The target is a subfamily IA enzyme of the haloacid dehalogenase superfamily, from Thermotogae.

Target sequence: MYDYVIWDFGGTLFDTYPAAAKVFQEVLEKYDVKASIDEILEKLKESTSKAASYFVNKYKLKNGFLEDFYRIENLLQPEKQPPFDNAKEICVKINRNGGSNFLFSHRSNYSMTKLLNYYNMLDLFSEIVSADSGFARKPDPQAIMYIIDKYGLERERVLTIGDREIDIEAGKRAGIATCLFNPDKDFVKTSADFVLTSLSQVPSVLQVCNRFSGCEGDD

Starting nanobody sequence: QVQLQESGGGLVQAGGSLRLSCTTSGFTSSRIVGSWFRQAPGEEREFVGAINWRSGKTDYADSVKGRFTISRDNAKNTFYLQMNSLKTEDTAVYYCAAPEDTGRNILNPSTYDYWGQGTQVTVSS

Backbone model:
Amino acid sequence: MYDYVIWDFGGTLFDTYPAAAKVFQEVLEKYDVKASIDEILEKLKESTSKAASYFVNKYKLKNGFLEDFYRIENLLQPEKQPPFDNAKEICVKINRNGGSNFLFSHRSNYSMTKLLNYYNMLDLFSEIVSADSGFARKPDPQAIMYIIDKYGLERERVLTIGDREIDIEAGKRAGIATCLFNPDKDFVKTSADFVLTSLSQVPSVLQVCNRFSGCEGDD
Amino acid sequence: QVQLQESGGGLVQAGGSLRLSCTTSGFTSSRIVGSWFRQAPGEEREFVGAINWRSGKTDYADSVKGRFTISRDNAKNTFYLQMNSLKTEDTAVYYCAAPEDTGRNILNPSTYDYWGQGTQVTVSS
């Protein structure tokens, strides 16, 4: 049984990649570079900074590409980066059942709170760890350990959910259960304890017995 | 009814090559993910590699990357494991497997609903 969920933001709670890829493409076009959305998405799913470095090096772009990308991305209307289906409902359900939601993301606090406010989701999270919070980046478990310690969480009742293997590795290093969100439904190679293709499946994972939860076979 | 059958096992010297085949029946082409596992005596089944029949996408265990290659022949309903630069630690019973549903973790044997009988590969020094 898991009561506490540490969520990734982009690609997990919020479907941010489509709009981010389009902005990335627009910025590339300002540098006279044409690249497909599919190529851009592939690189963005590694990280925004790695994607920028790849295209800057490949096409020998002038300085300022990544700054231009973030400037334009920050101007996106929130409707362009909606939550995934069931994201809000699941976070509400976790809180109603006496659990808690936490965020751990490499995104800025501003970009996350802008979207969370627009969709009336900000109050669903007990703590938001952002790029601005000063913790080591995933797969380092520092931020997860901070959340566990600050809120007195039992590790065996904590689940982390993300869409990339670095999310899974961070959770494993923190000694908590791990869940990979795979909305594209392609096959995956992962060390995660659970794999989901829809957030509607999260309640079923939260009820799974593990050796540390002490749950009965009758529930 | 879905069935898988391995063939091509045998004895080979270290450094040699061997190709295994997995013949399938009862699958729809849109749902086939085919995987290879192996099991040495006294050990659990270990993931070797997988292929998505529709896309041709492949993935491998780190221990076999660069030495083993998975391919498919859709006309023959068969997928293959080409094993090169074989080592004595590659000695095992090799199984092919397939899941009922896609999107699941290819490393986990419990996600596979269909298994072959196995074929022995022995690599001598």

All structures and binding changes here are a computational model's predictions, not measurements.

The first candidate makes two swaps, D101N/L107I, in CDR3 of the starting nanobody. This parent (the best design so far) has no reliable placement on the target, so neither old residue has assignable contacts. Computed binding goes down. Removing a charge and moving a side-chain branch leave the placement unresolved, with no contacts to explain the loss.

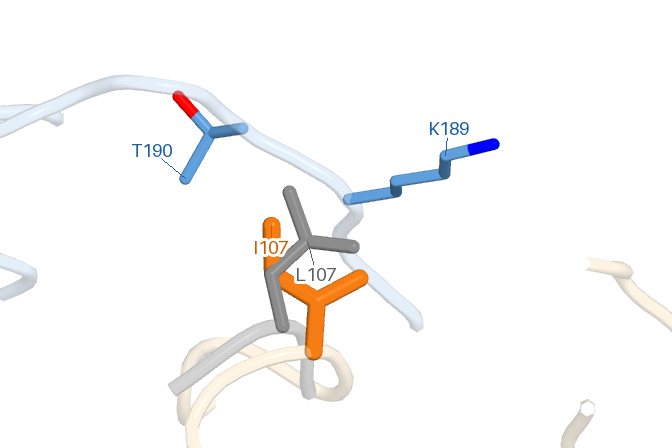
L107I near target K189 and T190, with the old side chain gray, the new one orange and target residues blue. Each close-up shows one of several predicted models, with close polar atoms joined by dashes; some don't hold up in repeat predictions, and the text doesn't count them.

The next candidate takes D101N alone, replacing an aspartate of unknown contacts with its neutral amide. It also ranks worse and remains unplaced. Neutralizing this position does not help in the starting background.

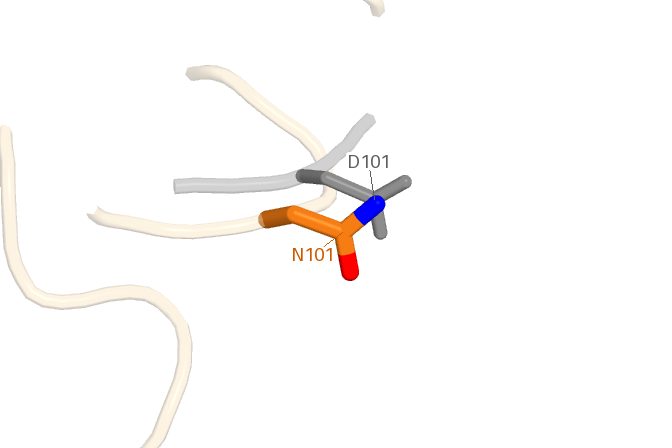
D101N, with no target residue close enough to be drawn.

In CDR2, N52F exchanges an asparagine with no established partner for an aromatic ring. Computed binding falls. No dependable binding mode emerges, so a poor fit for the larger side chain is only a possibility.

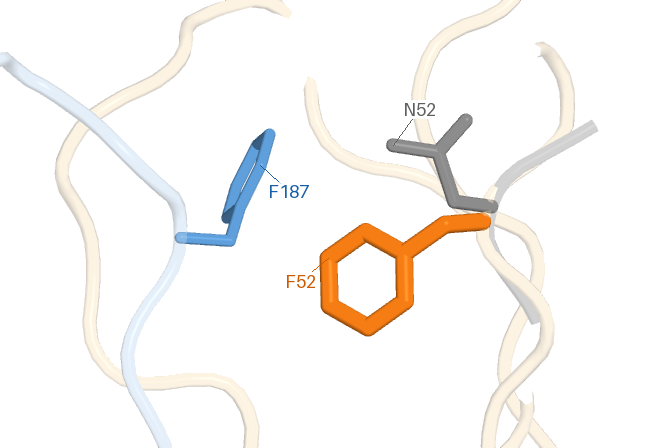
N52F beside target F187, with the old binder laid onto the new pose.

G103E/L107Y puts an acid and an aromatic at two CDR3 positions whose contacts are undefined. The candidate ranks below the parent. Its orientation is still uncertain, and the cost cannot be assigned to either swap.

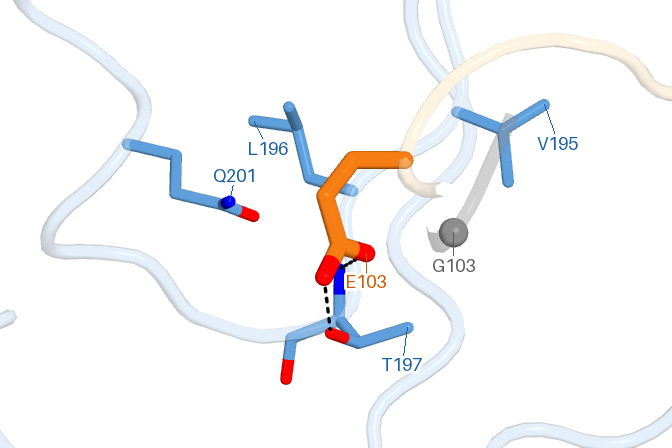
G103E near target V195, L196, T197 and Q201, with the old binder laid onto the new pose.

P99A/L107G removes a proline ring and a leucine side chain from CDR3, again with no known contacts at stake. Computed binding goes up, and this candidate becomes the parent. The nanobody now has a defined position on the target, with G107 grazing target K189 and A99 making no consistent contact. Since the new residues contribute so little directly, a more flexible CDR3 may be reaching a shape that fits, though the swaps' effects cannot be separated.

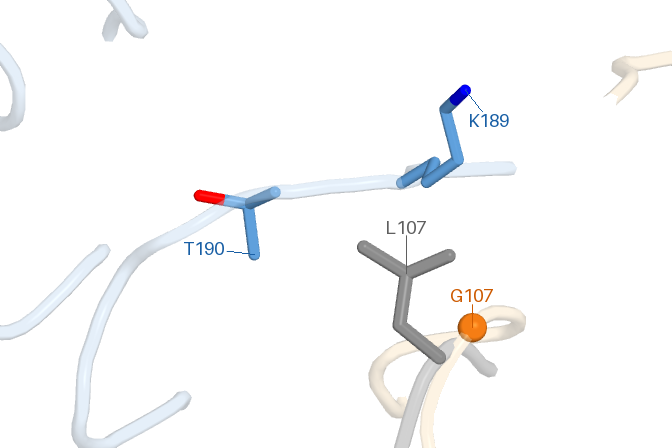
L107G near target K189 and T190.

D101Y/I106Q changes two CDR3 residues: D101 only brushes target K185, whereas I106 rests against target F187, V188 and K189 and shares a backbone hydrogen bond with V188. The candidate ranks far worse. It can no longer be placed reliably. A polar glutamine is plausibly a poor substitute in that nonpolar packing, although the bulky tyrosine may also contribute.

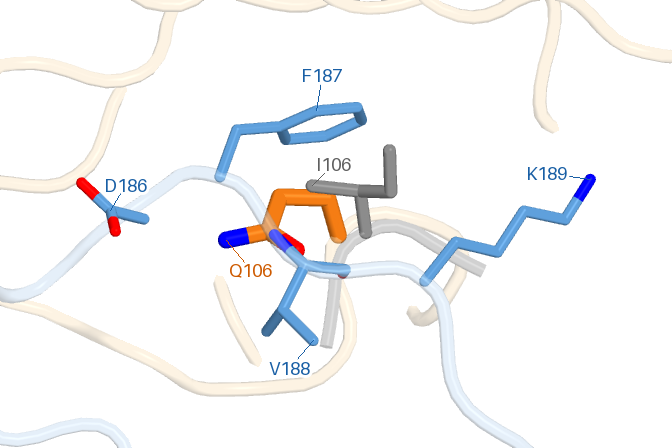
I106Q with target D186, F187, V188 and K189.

R31K/D101N pairs a conservative swap at CDR1 R31, which has no lasting target contact, with neutralization of the aspartate near target K185. Computed binding is essentially unchanged, and the parent stays. N101 hydrogen-bonds to target D186 and the F187 backbone and leans on F187. Binder N52 gains a hydrogen bond and K57 a salt bridge to target D186, while binder G103 pairs with the target K185 backbone. These polar contacts may only repay the cost of displacing water.

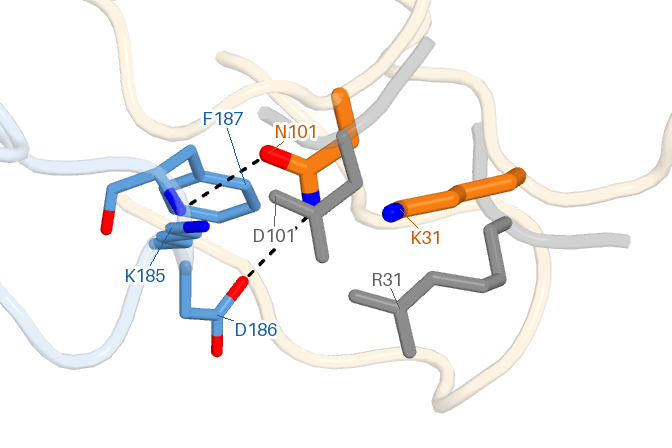
R31K/D101N, with target K185, D186 and F187.

N52S/R104I alters CDR2 N52, which lies against target F187, and CDR3 R104, which skims target V188. This candidate ranks better, and both swaps are kept. S52 still meets F187 and adds a hydrogen bond to target D186, while I104 bonds backbone to backbone with V188. Elsewhere in the binder, S55 bonds to D186, K57 bonds to the F187 backbone and D59 contacts F187, though G103 loses its backbone bond to target N182. The smaller serine may let CDR2 settle closer, and the β-branched isoleucine may favor an extended backbone suited to pairing. Either could account for the gain.

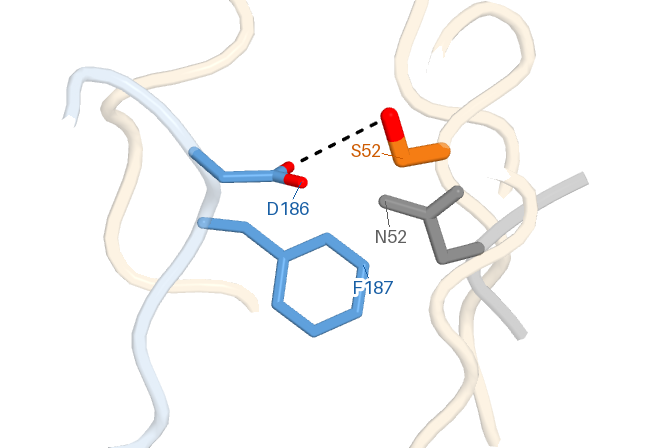
N52S beside target D186 and F187.

S52Y/T102Y places tyrosines at S52, which contacts target D186 and F187, and at CDR3 T102, which hydrogen-bonds to the target backbone at K185 and F187. Computed binding drops sharply. The complex loses its defined arrangement, suggesting that at least one of these small hydroxyl residues occupies a space too tight for a ring.

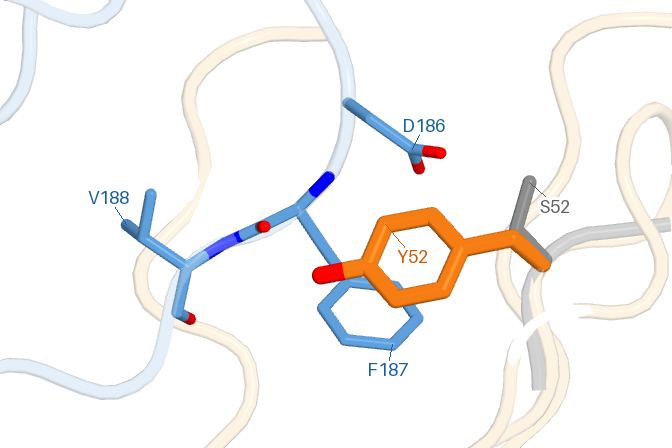
S52Y with target D186, F187 and V188, the candidate laid onto the parent's pose.

K57Y/T102N changes that same threonine along with CDR2 K57, which lies along target F187 and bonds to its backbone. The result ranks far below the parent. No trustworthy placement remains. Tyrosine may be unable to mimic lysine's flexible reach, or asparagine may fit the target backbone less well than threonine.

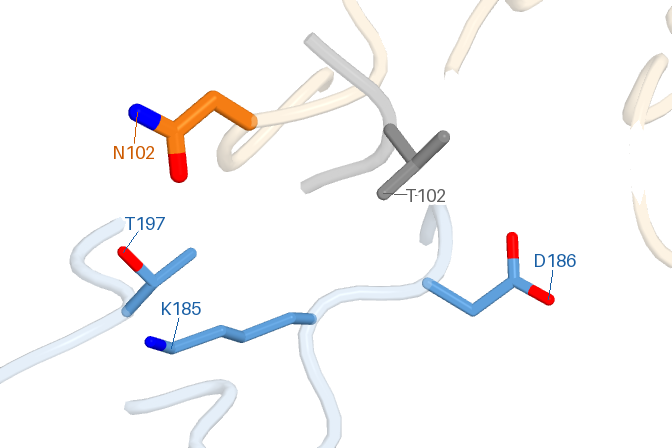
T102N with target K185, D186 and T197, the candidate laid onto the parent's pose.

I104Y/N105Y replaces neighbors in CDR3: I104 pairs with the target V188 backbone, and N105 bonds to the target T190 backbone while touching T190 and V195. Computed binding goes down steeply. The new contacts cannot be resolved, but adjacent rings could crowd this closely paired segment, and the asparagine's amide is gone.

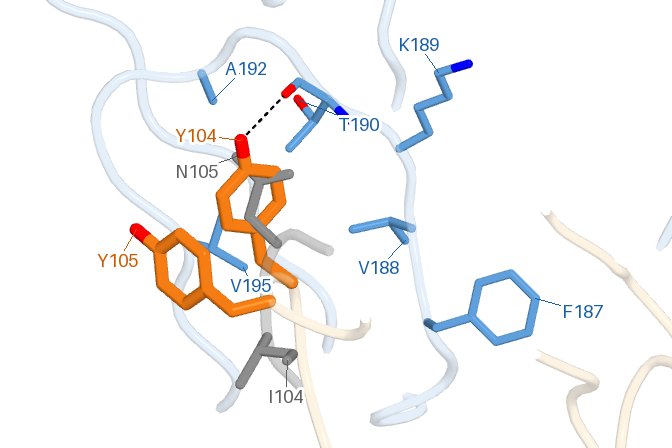
I104Y/N105Y with target F187 through T190, A192 and V195.

G107I adds a branched side chain where the parent's CDR3 glycine now makes no persistent contact. Computed binding rises, making this the new parent. I107 nestles against target K189, probably using the hydrocarbon stretch of the lysine as a nonpolar surface. Isoleucine here did not rescue D101N in the first candidate, so its value may depend on the rest of the loop already being seated.

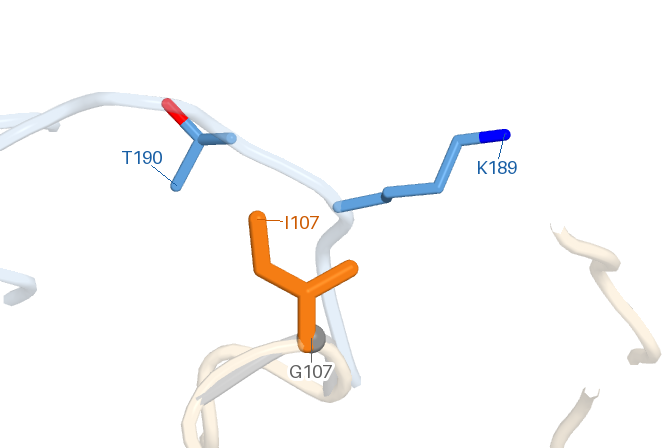
G107I near target K189 and T190.

N105F/I107P exchanges the asparagine bonded to target T190 and the isoleucine against target K189. The candidate ranks much worse. Its binding mode is undefined. Phenylalanine cannot form the amide's hydrogen bonds, and proline restricts the backbone right beside binder I106, so either might unseat CDR3.

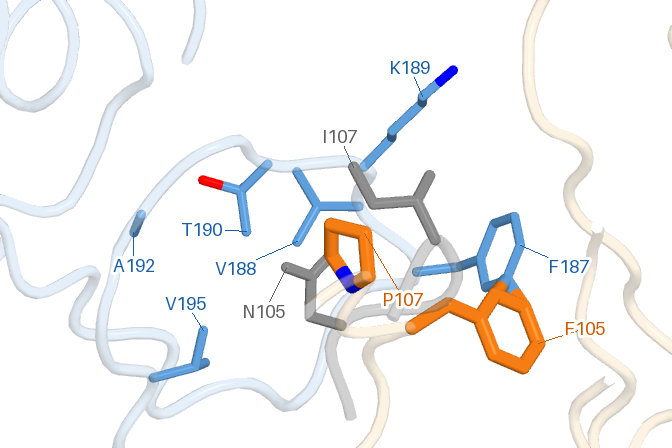
N105F/I107P with target F187 through T190, A192 and V195.

D59S shortens a CDR2 aspartate that touches target F187 and K189 and forms a salt bridge with the latter. Computed binding holds about level, and the parent is retained. S59 keeps only the F187 contact. Binder S52 loses its bond to target D186, and T102 its backbone bond to F187. In exchange, binder G103 gains backbone bonds to target N182 and K185, and I106 packs against target V188. The salt bridge appears dispensable, perhaps because these shifts compensate.

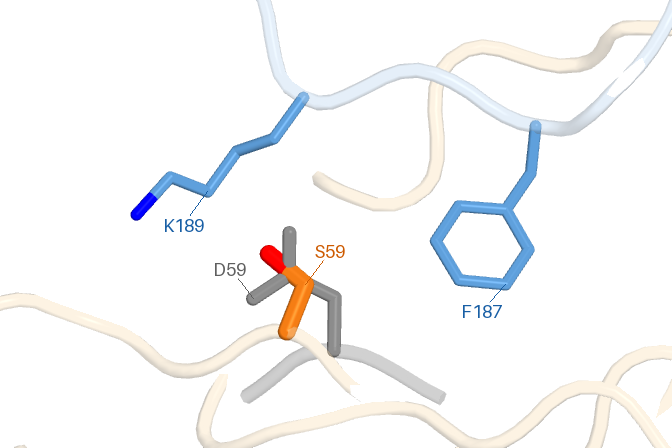
D59S beside target F187 and K189.

K57V/I106W acts on two residues that meet target F187: K57 also bonds to its backbone, while I106 also touches target K189 and pairs with the V188 backbone. A large fall in computed binding follows. The nanobody has no convincing placement. Valine lacks lysine's length and amino group, and tryptophan may overfill the isoleucine's space.

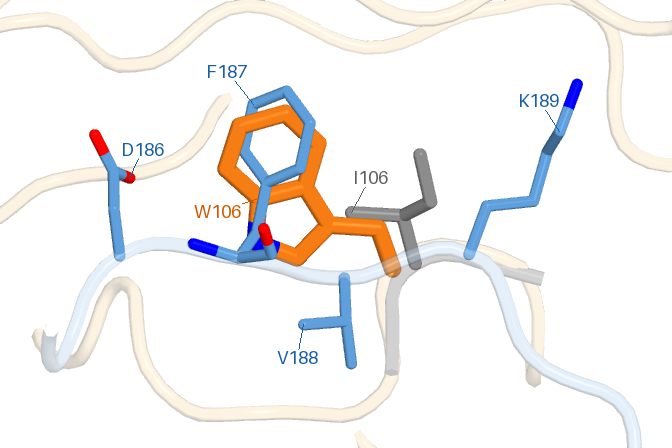
I106W with target D186 through K189, the candidate laid onto the parent's pose.

R31Y/I104K changes CDR1 R31, still without a regular partner, and I104, the backbone partner of target V188. This candidate ranks far worse. Y31 remains unengaged and K104 keeps the backbone bond. Binder D59 loses its packing and T102 its backbone bond with target F187, while binder G103 gains bonds to target N182 and K185, and I106 gains packing with V188. Similar shifts accompany D59S without penalty, so the contacts do not explain the drop. A positive charge at 104 may be unwelcome near the target's lysines, consistent with the earlier gain when arginine is removed, but neither candidate isolates that position.

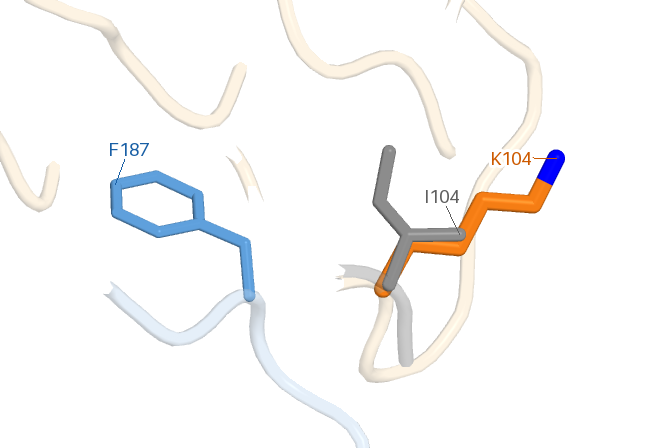
I104K near target F187.

The best design is the parent produced by G107I. It carries N52S/P99A/R104I/L107I relative to the start and ranks far better, with moderate confidence in its predicted interface.

Final sequence: QVQLQESGGGLVQAGGSLRLSCTTSGFTSSRIVGSWFRQAPGEEREFVGAISWRSGKTDYADSVKGRFTISRDNAKNTFYLQMNSLKTEDTAVYYCAAAEDTGINIINPSTYDYWGQGTQVTVSS

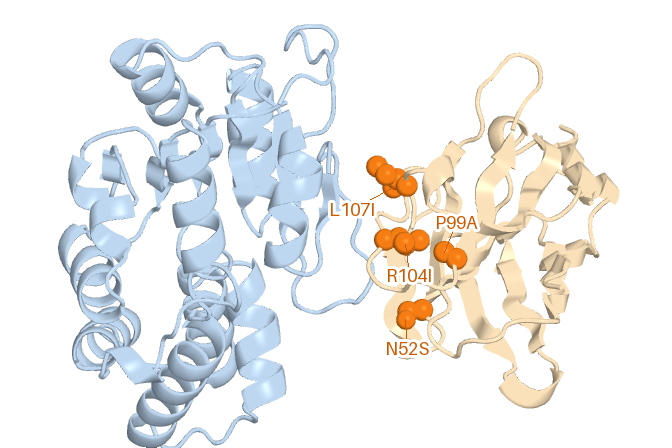
The final complex, with the target pale blue, the binder pale orange and side chains that differ from the start as orange spheres.

The predictions favor a binder that follows the backbone of the target's K185–T190 loop while packing around F187 and K189. In CDR3, this means threonine at 102 and asparagine at 105 for hydrogen bonds to the target backbone, isoleucines at 104 and 106 whose main chains pair with V188, and aliphatic side chains at 106 and 107 against K189. Alanine at 99 accompanies this arrangement without a steady contact. In CDR2, the favored design offers small hydroxyl residues at 52 and 55 to target D186 and a long, flexible lysine at 57 to F187, while 59 accepts aspartate or serine.

The predictions disfavor an aromatic at 52. Candidates with rings at 57, 102 or 104–106, lysine at 104, glutamine at 106 or proline at 107 also fare poorly, although that evidence comes from paired swaps. Additional polar contacts alone do not guarantee higher computed binding.